# Side-chain changes in a minibinder against a VOC domain-containing protein

The target was a VOC domain-containing protein from Pseudomonadota.

Target sequence: MALPGKIAALGDMMQLAFVPEDFDAAVKHWTQTMGVGPFFIIEGIHLDGMKYRGQPTQAVFDLALAYWGDIQIELIRPRDDHPSIYRGEYGSTGNGLHHVCILVDDIAEARRVCAEANAEVVIEGTFGTSEVIYVDAGAKNGCGGPGTLVEILQQAKDGPDLFGMIKAAGVGWDGSEPLRKLG

Starting binder sequence: MDSKEFEKRVKINFLKWARSDLEKALKNGGNFDKLVAEYRENIEKYFPPEQKKEALKKFEKIVEELKKKYQ

This is the structural model for those sequences.
């Protein structure tokens, strides 16, 4: 168990996320070599009120989600060059890990824990009733930068349980139709 | 895409993928009845209470249409 009051105590890590250099190749790798799928792709996401390091941005991106057991695999395809964690300083991870994710019930508490830890919020925004931040927890400790980001997501309070539906689709998957449009 | 349009698309596309999987089971000799039960359970589990009835109604219509076409 993680130490109470620290960032890792907010929740268990549930996602490995990537911004692959070749999105189509990454989907083939995960579905064919790794056998993880099906992936569900959501195109054209923009977070309401999206800010990068406190400044408004209009970044748009696609994401594809599948489950490797209990761990979500996320593949991100940026749609533009607006400021975000998918470009510039934080976007330089190549095919390596870009961020991990923790789900929380109370993002206000998560923000307080991050503030006490001097973790820099580099992205924030909302999507309907969901709210997300990305933090560079190691920035002030010499341990931050590309590949170290932690996404903290308060999921939507209404509508279908998207992550549950995607995870269920992976159970008994036969390899067919490995990339499926969801939104 | 805003969140309302996204939610609408998720519900539509979930049923689209349910139809596709069920149709493959009928064409390829898979276990159609088991798959129907699994999708029914998934709707019960993952849709919010106020949306379950409509989702189940649309799903059952898909099941009936496929039975008429293949059985």

All structures and binding effects described here came from computational prediction, not from measurement.

## 1. M1A, K11N and N13K

Carrying M1A, K11N and N13K, the binder was predicted to bind far less readily than the starting design, which remained the baseline. Binder M1 had rested on target G183 and K11 on target P160, while N13 had hydrogen-bonded to the backbone of target L182. The variant could not be placed reliably on the target, so the most damaging mutation could not be identified.

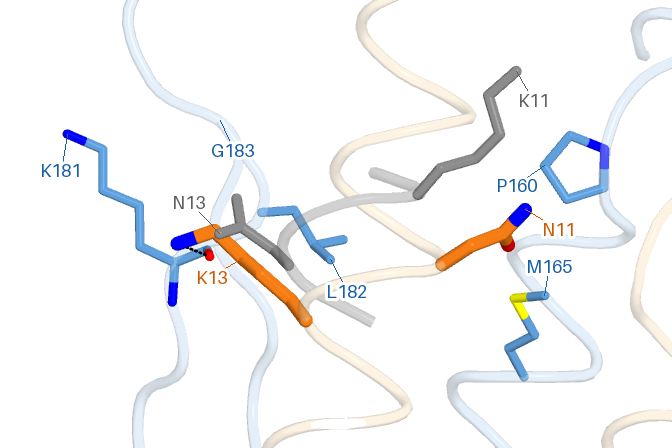
N13K and K11N near target P160, L182 and G183, with old side chains in gray, new ones in orange and target residues in blue. These views use one predicted model apiece and draw its polar contacts as dashes; only those that persist from model to model count as bonds in the text.

## 2. F6I, V10H and F14W

Were F6I, V10H and F14W adopted, the target would be held more weakly, according to the prediction. In the binder's first helix, I6 kept target I42 and F127 but no longer reached L162, and W14 only grazed target M165. H10 gained contacts, yet put a polar ring among nonpolar side chains. A poorer hydrophobic fit was the likely cost.

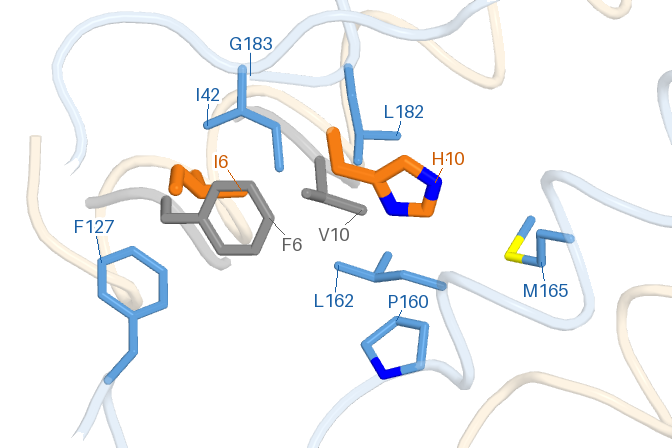
F6I and V10H with target I42, F127, L162 and M165.

## 3. M1F, F6R and F47Y

The M1F, F6R and F47Y variant was a weaker predicted binder than the baseline. Binder F1 found no lasting contact, and Y47 kept the old contacts with target P160 and M165. R6 hydrogen-bonded to the backbone of target E43 and G44 but lost L162. The new bonds may not have repaid the cost of placing a charge on a hydrophobic patch.

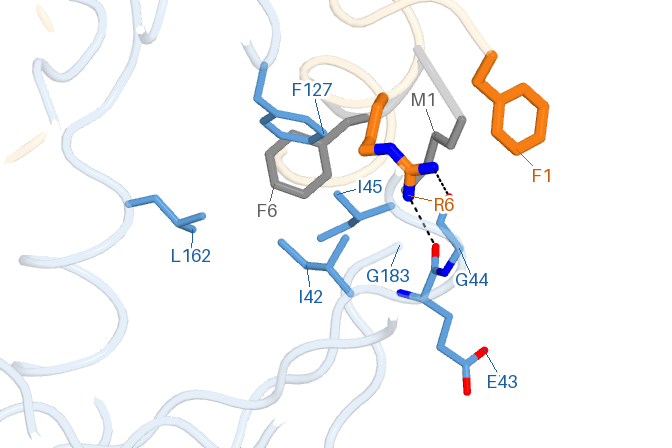
F6R and M1F with target I42, E43, G44, F127 and G183.

## 4. S3K, F6L and N13Q

In the prediction, S3K, F6L and N13Q left the binder gripping the target less tightly. Binder K3 lost serine's hydrogen bond to the backbone of target G128, and the longer Q13 lost asparagine's to target L182. L6, like isoleucine, fell short of target L162, suggesting that hydrophobicity alone could not replace the ring's reach.

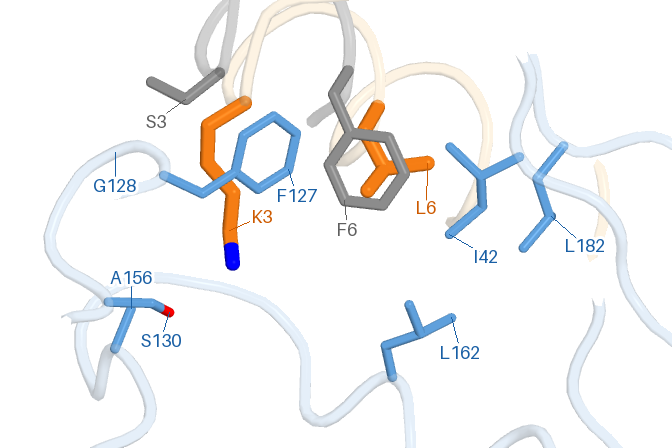
F6L and S3K with target I42, F127, G128 and L162.

## 5. V10N and N13D

With V10N and N13D, the binder was expected to bind less readily. Binder V10 had packed against target L162 and L182, which the polar N10 merely brushed. D13 traded the hydrogen bond to target L182 for one to the G183 backbone. Unlike asparagine, aspartate cannot normally donate a side-chain hydrogen bond, so either mutation could have contributed.

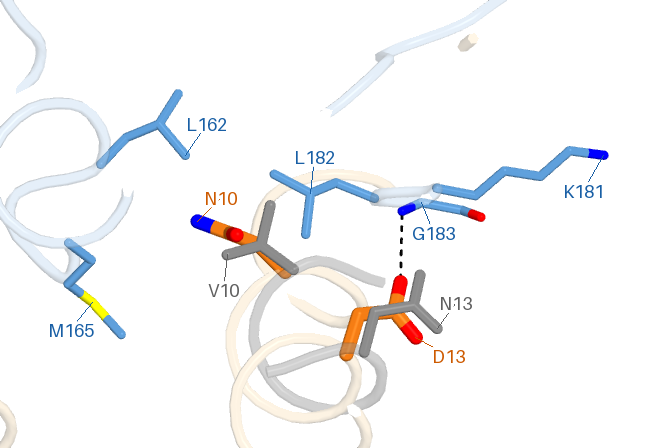
N13D and V10N with target L162, L182 and G183.

## 6. V10I, N13Y and P48N

Adopting V10I, N13Y and P48N would mean a far weaker predicted hold on the target. Binder I10 gained target P160 and M165 but lost L182, and Y13 packed without asparagine's hydrogen bond. In a binder loop, N48 replaced proline's packing on target G159 and P160 with a hydrogen bond to G159. Binder Y46 also lost its backbone bond to target D161, hinting at a disturbance beyond the mutated sites.

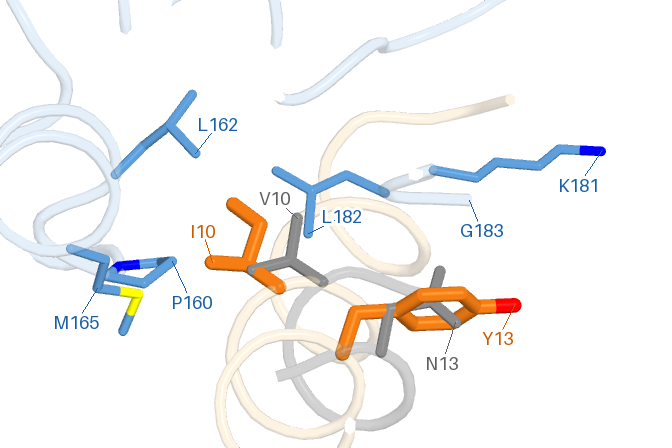
V10I and N13Y with target P160, L162, M165 and L182.

## 7. K24Y and F47Y

The K24Y and F47Y variant differed little from the baseline in predicted binding and was not kept. Binder Y47 again preserved the packing on target P160 and M165. Y24 gave up lysine's salt bridge to target E177 and hydrogen bond to S176. Those bonds apparently added little, as is common where water competes for polar groups.

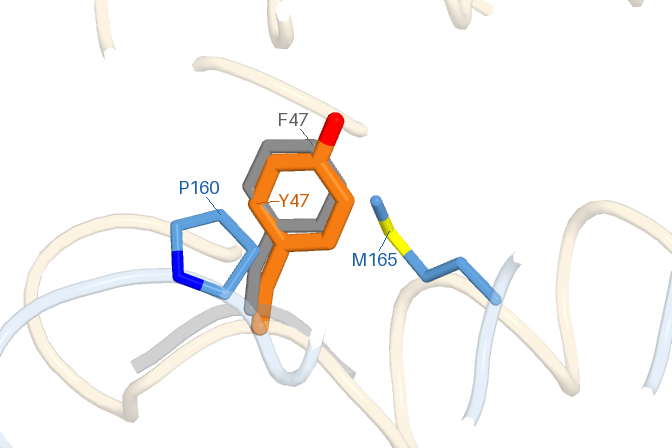
F47Y with target P160 and M165.

## 8. W17Y and K24R

W17Y and K24R probably left the binder binding more tightly, by the prediction, and this variant became the baseline. Binder Y17 retained tryptophan's packing on target R180 and hydrogen bond to the K181 backbone. R24 kept lysine's bonds to target S176 and E177 and added a salt bridge to D174, despite approaching the positive R180. Arginine's broad charged group plausibly suited this acidic loop, although the two mutations were not tested separately.

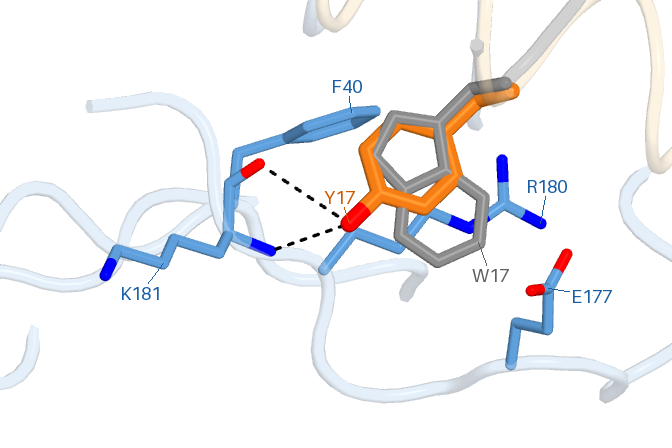
W17Y with target E177, R180 and K181.

## 9. E7Y, E38N and Y46N

Bearing E7Y, E38N and Y46N, the binder was predicted to bind more readily, and all three were carried forward. Binder Y7 packed on target P160 and L162, removing a negative charge near target D158. In the second helix, N38 lightly touched target V171, and N46 lost target A168 but kept the backbone bond to D161 and added a hydrogen bond to the G164 backbone. Binder N13 and N42 also gained hydrogen bonds to the target's backbone, so a closer polar fit may have helped.

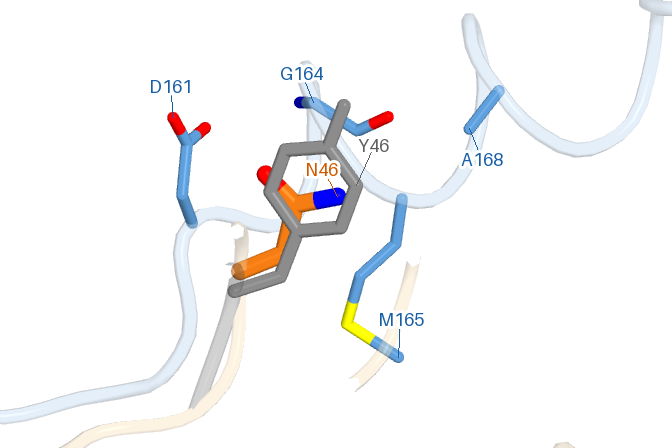
Y46N with target D161, G164, M165 and A168.

## 10. F6R and N42R

If F6R and N42R were adopted, the target was expected to be held more weakly. Binder F6 had by now spanned target I42, F127, L162, L182 and G183, whereas R6 touched only F127. R42 lost asparagine's hydrogen bond to the backbone of target M165. The stripped hydrophobic patch seemed the likelier cause.

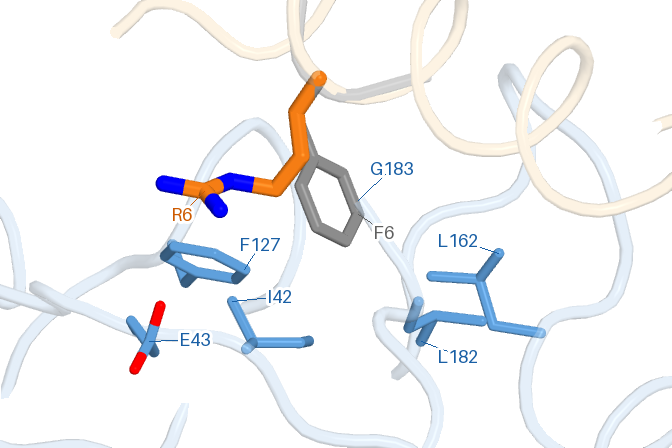
F6R with target I42, F127, L162 and L182.

## 11. F6S, R24K and N42Y

The F6S, R24K and N42Y variant was a far weaker predicted binder than the baseline, and no dependable bound arrangement emerged. Lysine at binder position 24 had been compatible with binding earlier. Suspicion therefore fell on S6, too small to cover the hydrophobic patch, or on the bulky Y42 beside the target's helix.

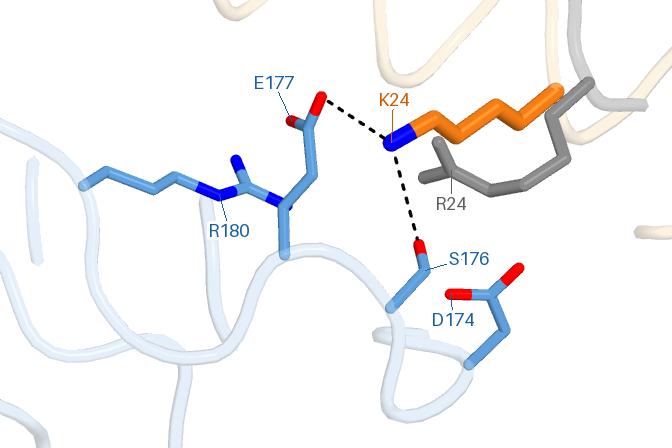
R24K with target D174, S176, E177 and R180.

## 12. Y7D and A55V

Y7D and A55V left the binder's predicted grip about as tight as before, and the baseline stood. Binder D7 kept target P160 but lost L162, while position 55, in the third helix, made no stable target contact with either side chain. This tolerance of an acid at position 7 suggested that charge removal had not been the main gain in variant 9.

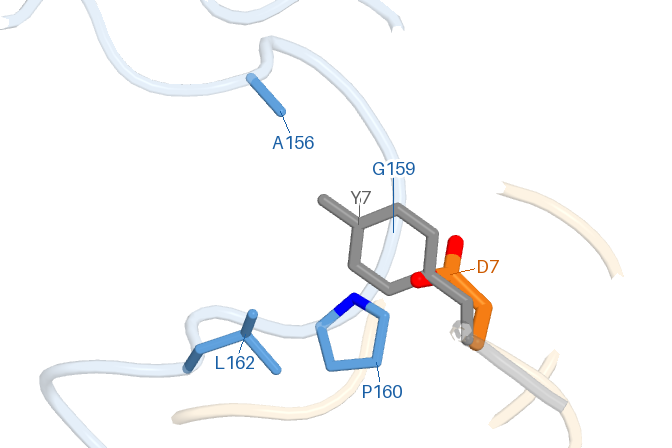
Y7D with target G159, P160 and L162.

## 13. S3I, N42S and A55V

With S3I, N42S and A55V, the binder was expected to bind more readily, and this became the baseline. Binder I3 extended serine's packing on target F127 to G128. S42 lost the hydrogen bond to target M165 and only skimmed M165 and A168, while V55 stayed off the interface. Added nonpolar contact at position 3 or a better fit of the small serine might have helped, but the contacts did not settle the cause.

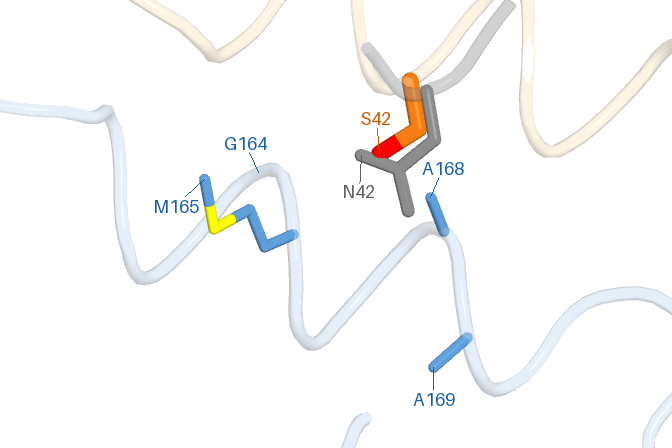
N42S with target M165 and A168.

## 14. N13W, S20R and N38M

Taking up N13W, S20R and N38M would loosen the predicted hold on the target. Binder N13 had hydrogen-bonded to the backbone of target K181, L182 and G183; W13 instead packed on F40, L162, M165, I166 and L182. R20 turned a hydrogen bond with target E177 into a salt bridge, and M38 lost a hydrogen bond to the backbone of target A168. The extra packing apparently did not make up for the lost backbone bonds.

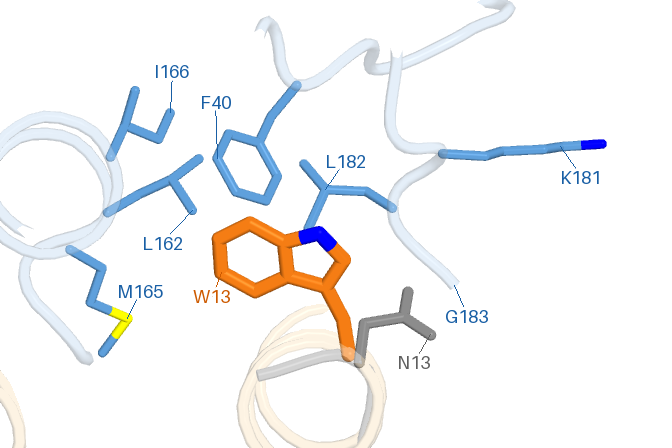
N13W with target F40, M165, K181, L182 and G183.

## 15. Y7K, V10F and D21L

The Y7K, V10F and D21L variant was a far weaker predicted binder than the baseline. Binder K7 exchanged packing on target G159 and P160 for a salt bridge to D158, and L21 forfeited the salt bridge to target R180. F10 kept valine's contacts and added target P160, but binder F6 lost target F127 and N13 lost its bond to target G183. The larger ring may have wedged the helix out of position.

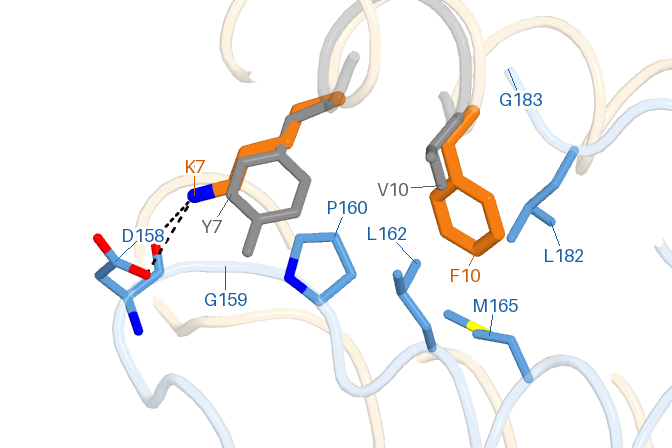
V10F and Y7K with target D158, P160, L162 and M165.

## What the predictions favored

The best design was variant 13, which combined S3I, E7Y, W17Y, K24R, E38N, N42S, Y46N and A55V. It had a confidently modelled interface and far better predicted binding than the start.

Final binder sequence: MDIKEFYKRVKINFLKYARSDLERALKNGGNFDKLVANYRESIEKNFPPEQKKEVLKKFEKIVEELKKKYQ

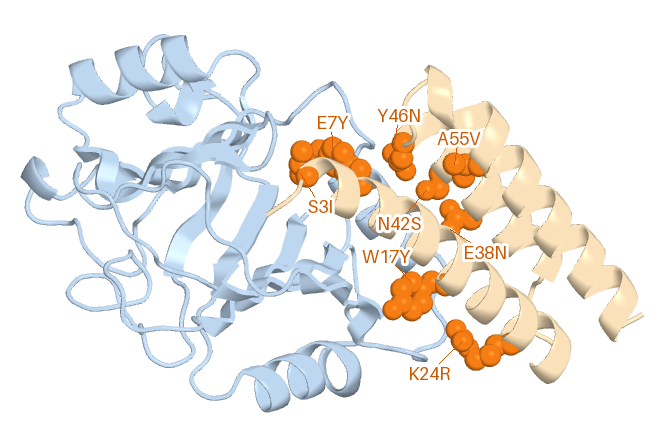
The whole final complex, with the target in pale blue, the binder in pale orange and side chains that differ from the start as orange spheres.

The predictions favored phenylalanine at binder position 6, spanning target I42, F127, L162 and L182, and compact valine at 10, against target L162, M165 and L182. They favored asparagine at 13, bonding to the backbone of target K181 to G183. Every variant that replaced one of these fared worse, although always with other mutations present.

Around this core, the favored binder had I3 on target F127, Y17 on target R180 and R24 between target D174 and E177. Small polar residues at binder positions 38, 42 and 46 lay along the target surface from D161 to V171. Binder positions 7 and 47 appeared more tolerant.

The predictions argued against smaller or charged residues at 6, polar or larger ones at 10, and trading the amide at 13 for bulk or charge. New salt bridges and extra packing did not rescue predicted binding when these core positions were changed.